Interviewer: The target is a DUF1398 domain-containing protein from Paracidobacterium acidisoli, possibly just one domain of it: MNEATVHELIDKALAGKITFPEVLATLSRNEVESYHVDFLRNEFRYYRSNGESLVTSVPLVHDRVAPAFSAEKLDAINRKVQSGEWSFADFVRESTAAAGCAYYMVYLNGKKVRYFGRDGDEHVQYFPGSR

The starting design is a 94-residue minibinder: NKEEEEEKKKIEKIKKEVIKILEELIKEAEELKKETKDKEDKEEAEEILEQFSAFKKKAEEREDLETVLDGYEFVKEPAKESVENLKERVKKNQ

Structure prediction before any mutation:
Amino acid sequence: MNEATVHELIDKALAGKITFPEVLATLSRNEVESYHVDFLRNEFRYYRSNGESLVTSVPLVHDRVAPAFSAEKLDAINRKVQSGEWSFADFVRESTAAAGCAYYMVYLNGKKVRYFGRDGDEHVQYFPGSR
Amino acid sequence: NKEEEEEKKKIEKIKKEVIKILEELIKEAEELKKETKDKEDKEEAEEILEQFSAFKKKAEEREDLETVLDGYEFVKEPAKESVENLKERVKKNQ
């Protein structure tokens, strides 16, 4: 999986053209097992099962990551994304400024997302149907 | 022209299949929600239903082959797997 393919995927998600489950399906076909979104650096980092990795910068639009982390706000934000009310761009804006998410890891085999605040607080959310 | 018409036909054919699979999965998840007495299984069924309903609405609006194919890849296996996993958990908890 190359950098151009990753950027096309991210751009489609930011534009609201595809959903998170579709992103995961594409990444799984490309043998990605996990990836990291870092809002402090605006970087995406992908890990493939064969040990290959890719880091790329994405000019995400968001305010300063709030110093206080709120798992409750993250859950509310994710419900709006799952309902289709909010796009990935809305998630980027709200998870940083409102919920204090500094970065998160998506685990395709573990079927969960781990969100982290600036002080190391953590919240875990499983994919629907994966608990 | 002929190429555009053939692509539109392909798009509509794939969209119909995606929507058909989603409707079947939504129906199955609704039945699982009604059958289970387990609070967590019921909440998972509700999450699946919300996700698939939102996805179906988006899939109905798609007009380009690339995103229609992206949608097909989701319903082909991951969406079915989510419902099958819930079904197995509902059976275990009965």

Where do they meet?

Designer: The binder's second and third helices and their connecting loop cover target P21, E22, S83 and the tail from P128 to R131. Target K12, R29 and K111 offer further positive charges. Every structure and change in binding here is computed, not measured.

Interviewer: Each trial is compared with the current lead, initially the starting design. How's binding affected by S82W?

Designer: Very negatively, by prediction. Binder S82 hydrogen-bonds to the backbone of target P128. With tryptophan, no reliable bound arrangement emerges, perhaps because the large ring cannot fit against the tail.

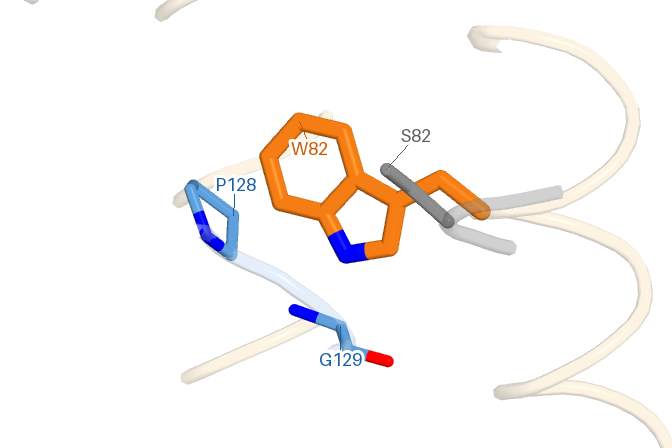
S82W near target P128 and G129, with the old side chain gray, the new one orange and target residues blue. Each close-up shows one of several predicted models, with close polar atoms joined by dashes; a bond that most other predictions lack is treated as absent in the text.

Interviewer: How would D64E change engagement with the target?

Designer: It is predicted to strengthen engagement greatly. In the binder's loop, D64 has no lasting contact, whereas glutamate, one carbon longer, forms a salt bridge with target K12. Binder D70 switches from K12 to target R29, and binder N85 gains a hydrogen bond to the target's G129 backbone. The extra reach plausibly allows this rearrangement. This becomes the current lead.

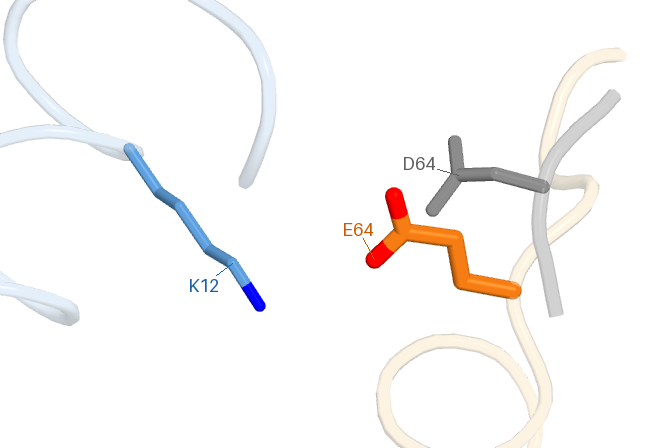
D64E beside target K12.

Interviewer: Tell me whether Q51N/R62S affects binding.

Designer: It seems to: predicted binding weakens sharply. Binder Q51 rests against target P21 and P128, while R62 pairs with target E22 and hydrogen-bonds to the K17 backbone. With both shortened, the model cannot place the binder confidently, and either swap could be responsible.

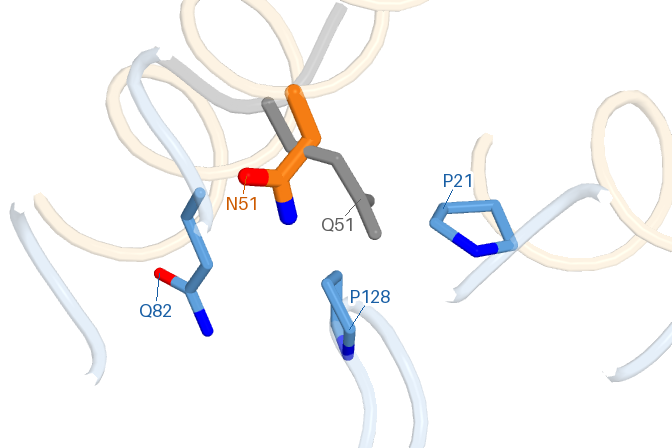
Q51N near target P21, Q82 and P128.

Interviewer: Can you tell me whether K58Q/R89E damages the interface?

Designer: Yes, predicted binding suffers badly. Binder position 58 only grazes the target with either residue. R89, however, lies against target R131 and hydrogen-bonds to its backbone, and glutamate keeps neither contact. That is the likelier cause, though the swaps aren't separated.

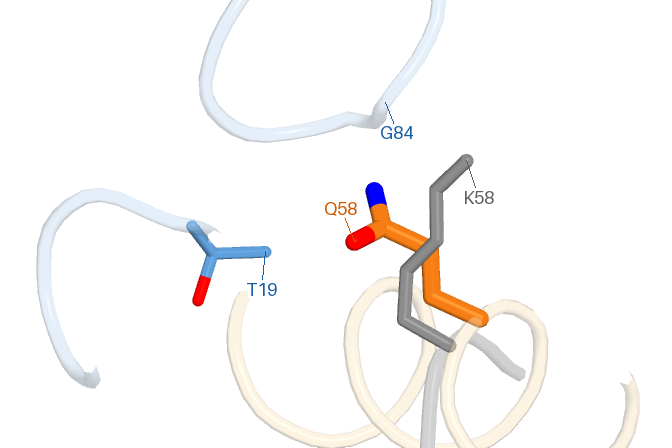
K58Q near target T19 and G84.

Interviewer: How's binding affected by I48S?

Designer: Negatively, in the prediction. From the second helix, I48 nestles against target P128 and G129. Serine hardly reaches P128, and binder S82 loses its hydrogen bond there. The proline ring seems to favor a nonpolar neighbor.

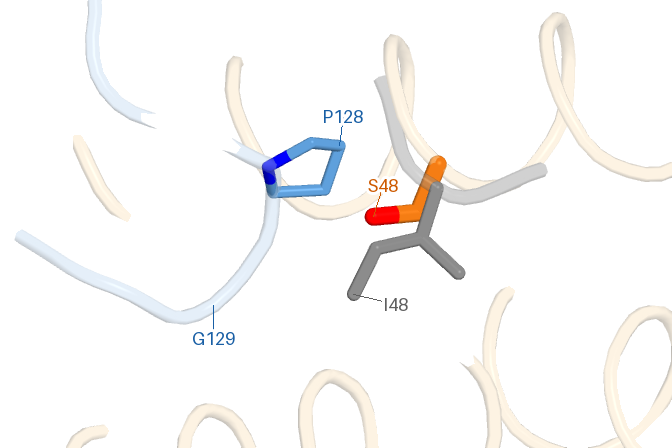
I48S beside target P128 and G129.

Interviewer: How would E73I change engagement?

Designer: It is expected to leave engagement about the same. E73, on the third helix, only brushes target A25 and R29. Isoleucine settles against both, but the closer contact brings no clear benefit, so the current lead stays.

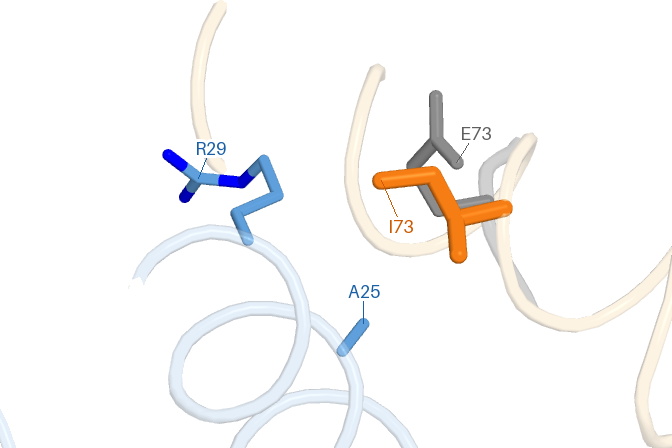
E73I beside target A25 and R29.

Interviewer: Tell me whether E43K/I48F affects binding.

Designer: It seems to: modelled binding is far weaker. Binder position 43 goes from no stable contact to skimming target R79, a like charge. Phenylalanine still covers target P128 and G129, but binder E44 loses contact with G129 and the S130 backbone, even as E40 and E44 gain salt bridges to target R131. The ring may crowd the tail, though lysine could contribute.

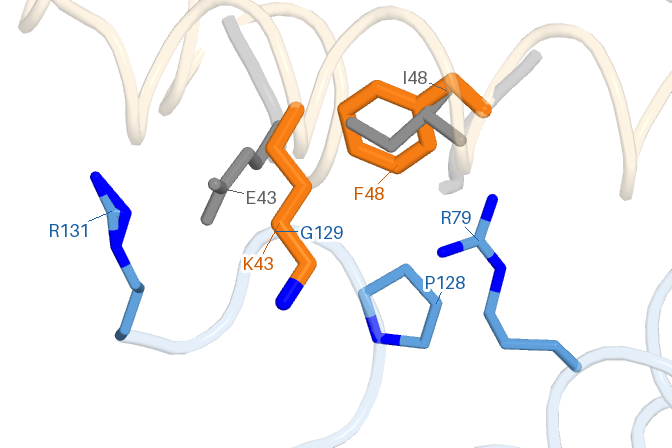
I48F/E43K with target R79, P128, G129 and R131.

Interviewer: Does E43I/D70P damage the interface?

Designer: Yes, binding is predicted to suffer severely. Binder position 43 makes no steady contact either way. D70 touches target E22 and A25, hydrogen-bonds to T26 and pairs with R29. Proline rests on target I18 and E22 instead, and binder E64 loses target K12. Lacking a backbone amide hydrogen, proline may distort the third helix, but its effect isn't isolated.

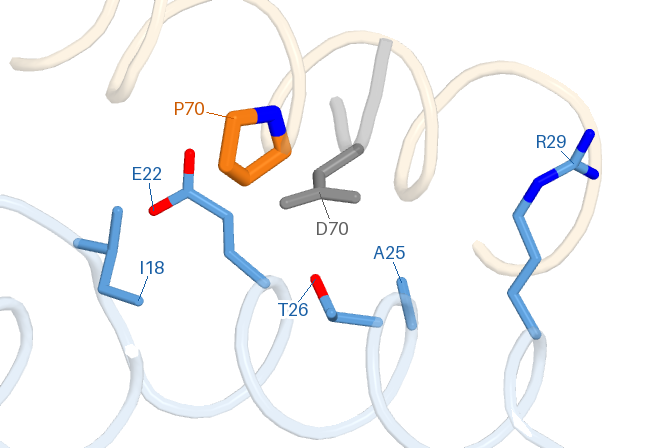
D70P among target I18, E22, A25, T26 and R29.

Interviewer: How's binding affected by E47M/F74I?

Designer: Very negatively, according to the model. Methionine keeps E47's contact with target P128 and adds Q82. Isoleucine keeps F74's contact with target P21 and adds E22 and A25. Meanwhile binder E44 and I48 slip off target G129, and E44 loses the S130 backbone. A disturbed fit along the tail may outweigh the additions, with neither swap singled out.

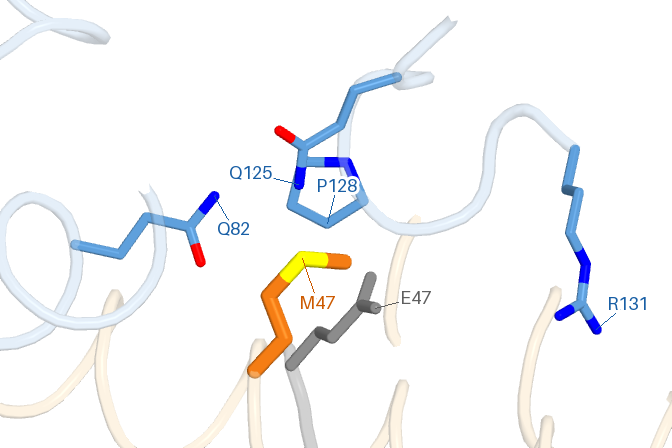
E47M near target Q82, Q125, P128 and R131.

Interviewer: How would D70A change engagement?

Designer: It is predicted to strengthen engagement. Alanine gives up aspartate's contacts with target A25, T26 and R29, keeping only E22. The lost bonds don't explain a gain, but removing a negative charge beside acidic E22 might, and alanine suits a helix, unlike proline. D70A joins D64E in the current lead.

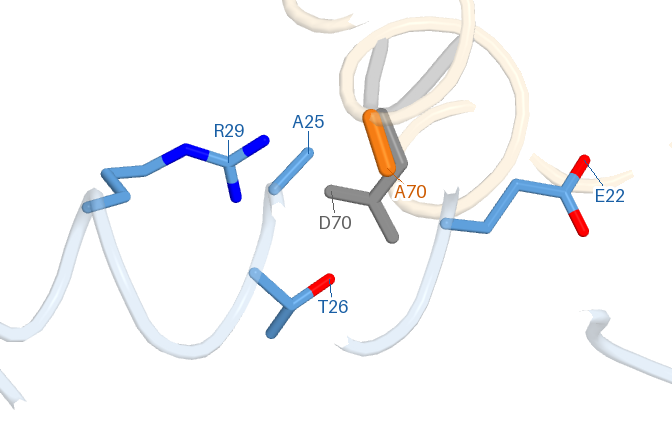
D70A near target E22, A25, T26 and R29.

Interviewer: Tell me whether Q51F affects binding.

Designer: It doesn't appear to, by prediction. Binder Q51 touches target P128, and phenylalanine adds P21 and Q82. However, binder E44, E47 and I48 each lose contact with part of the tail, so gains and losses may cancel. Glutamine stays.

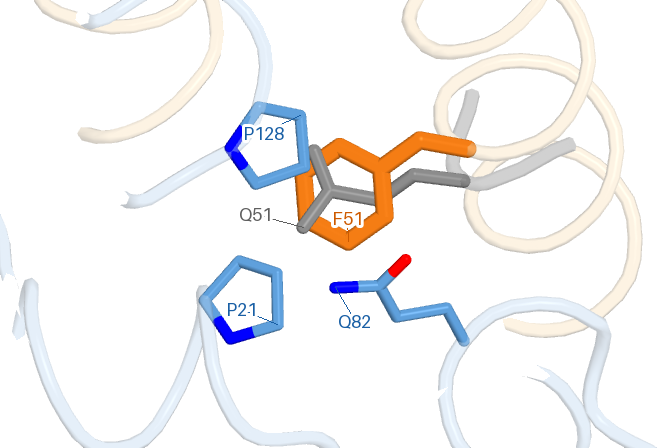
Q51F among target P21, Q82 and P128.

Interviewer: Can you tell me whether R62Y damages the interface?

Designer: Yes, predicted binding drops steeply. Tyrosine leans on target E22 and hydrogen-bonds to it, but loses arginine's salt bridge and its bond to the target's K17 backbone. Binder A70 also comes away from E22. The long, rigid ring may fit this loop position poorly.

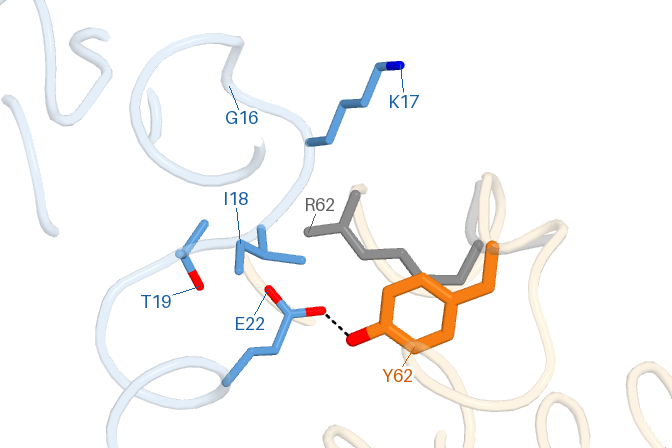
R62Y beside target G16 through T19 and E22.

Interviewer: How's binding affected by A54Q/R62E?

Designer: Very negatively, the prediction says. Glutamine extends A54's contact with target S83 to G84. Glutamate at 62 loses the link to target E22 and only grazes K17. An acid facing E22 is probably unwelcome, although A54Q may share the blame.

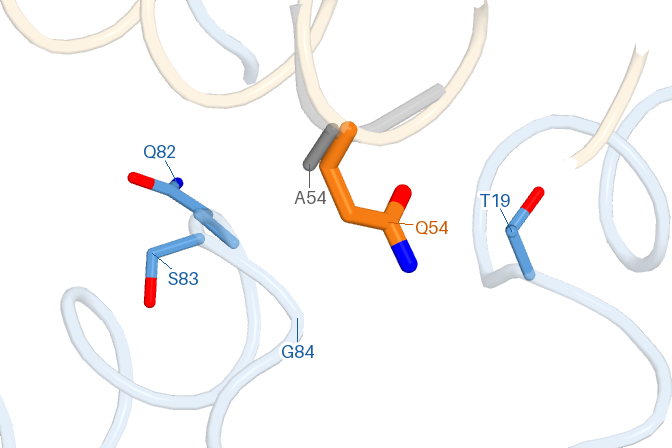
A54Q near target T19, Q82, S83 and G84.

Interviewer: How would T67H change engagement?

Designer: It is expected to weaken engagement greatly. Both residues sit against target I18, early in the binder's third helix. With histidine, binder E64 loses its salt bridge to target K12, and binder E66 takes over. The bulkier ring may displace the neighboring loop.

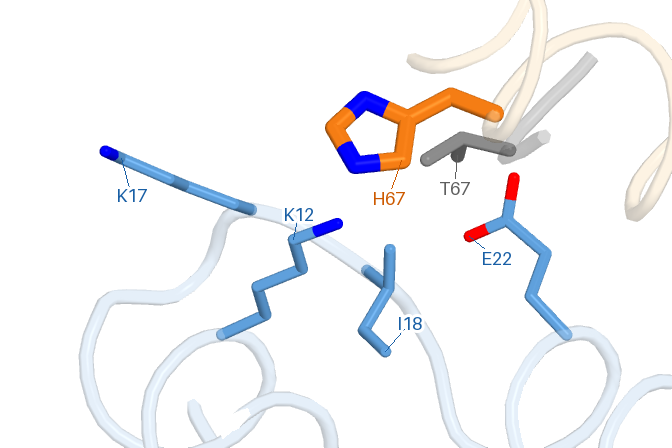
T67H with target K12, K17, I18 and E22.

Interviewer: Tell me whether I48V/K58A affects binding.

Designer: It seems to: predicted binding improves. Valine keeps isoleucine's contact with target P128, alanine largely withdraws from the lysine's partner, target T19, and binder Q51 gains target P21. Trimming may let the second helix seat better, but neither swap can be credited alone. Both enter the current lead.

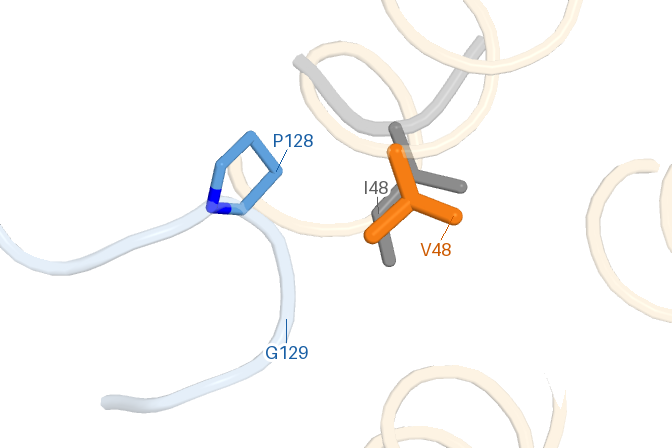
I48V beside target P128 and G129.

Interviewer: Does P78Y damage the interface?

Designer: Yes, binding is predicted to suffer. Binder P78, in the third helix, has no consistent target contact. Tyrosine reaches target F127 and hydrogen-bonds to the P128 backbone, so the contacts don't explain the decline. Proline may help shape this helix.

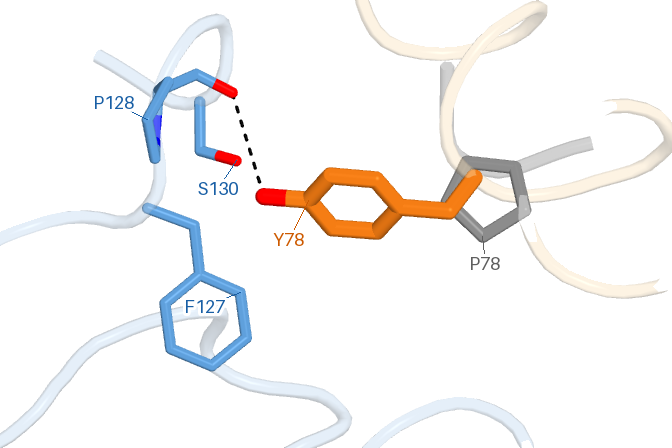
P78Y near target F127, P128 and S130.

Interviewer: How's binding affected by R62H?

Designer: It isn't, really, in the model. Histidine hydrogen-bonds to target E22 but gives up the salt bridge and the bond to the target's K17 backbone. Tyrosine loses those too, so its poor showing may owe more to size than to the missing bonds. Arginine stays.

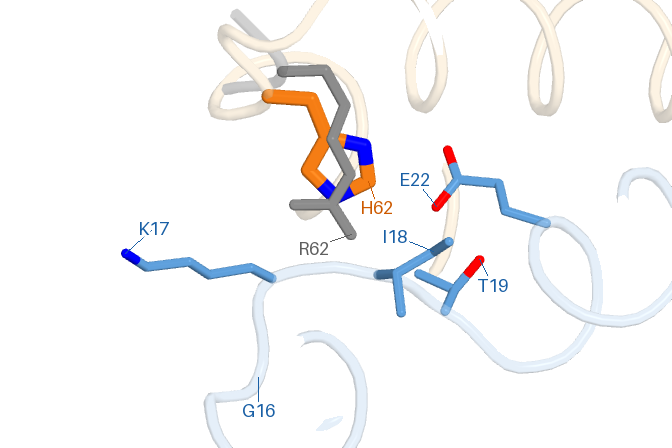
R62H beside target G16 through T19 and E22.

Interviewer: How would E81M/S82D change engagement?

Designer: It is predicted to weaken engagement. Methionine abandons binder E81's salt bridge with target K111. Aspartate touches target G129 as serine does, but binder R89 loses its bond to the target's R131 backbone. Either the lost pairing or the new charge against the tail could matter.

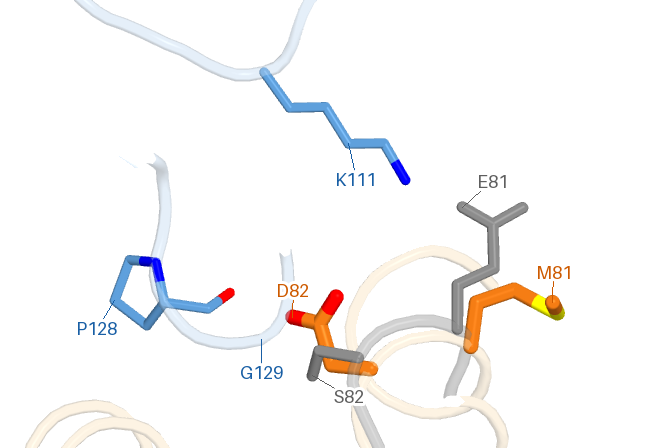
S82D/E81M with target K111, P128 and G129.

Interviewer: Which design comes out best overall?

Designer: The one carrying I48V/K58A/D64E/D70A, predicted to bind far better than the start, with a confidently modelled interface: NKEEEEEKKKIEKIKKEVIKILEELIKEAEELKKETKDKEDKEEAEEVLEQFSAFKKAAEEREELETVLAGYEFVKEPAKESVENLKERVKKNQ

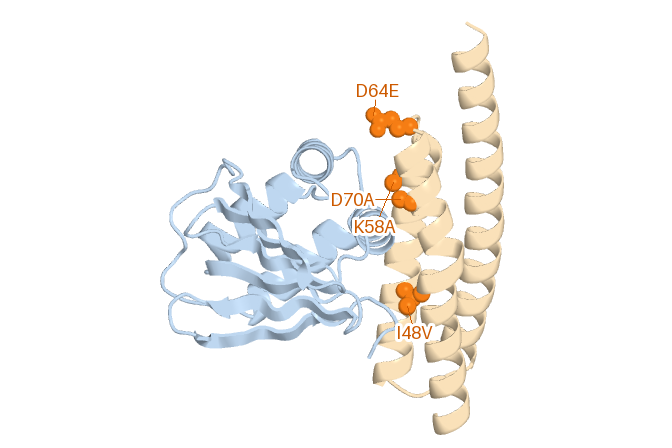
The final complex, with the target pale blue, the binder pale orange and side chains that differ from the start as orange spheres.

Interviewer: What does this target want from a binder?

Designer: The predictions favor a close, uncrowded fit along the target's tail. That means a modest nonpolar residue at binder 48 against target P128, a small serine at binder 82, and binder E44, N85 and R89 hydrogen-bonding to the tail's backbone. Binder Q51, F55 and F74 cover target P21.

Around target E22, they favor alanine at binder 70, arginine or histidine at 62, and a compact threonine at 67. Glutamate at binder 64 reaches target K12, and the best design keeps binder E47, E73 and E81 paired with target R131, R29 and K111, though position 73 tolerates isoleucine.

They disfavor serine at binder 48, tyrosine at 62 or 78, histidine at 67 and tryptophan at 82. Proline at 70 and acids at 62 or 89 are suspect, but appear only alongside other swaps. Added contacts alone are a poor guide to predicted binding here, and smaller side chains sometimes serve better.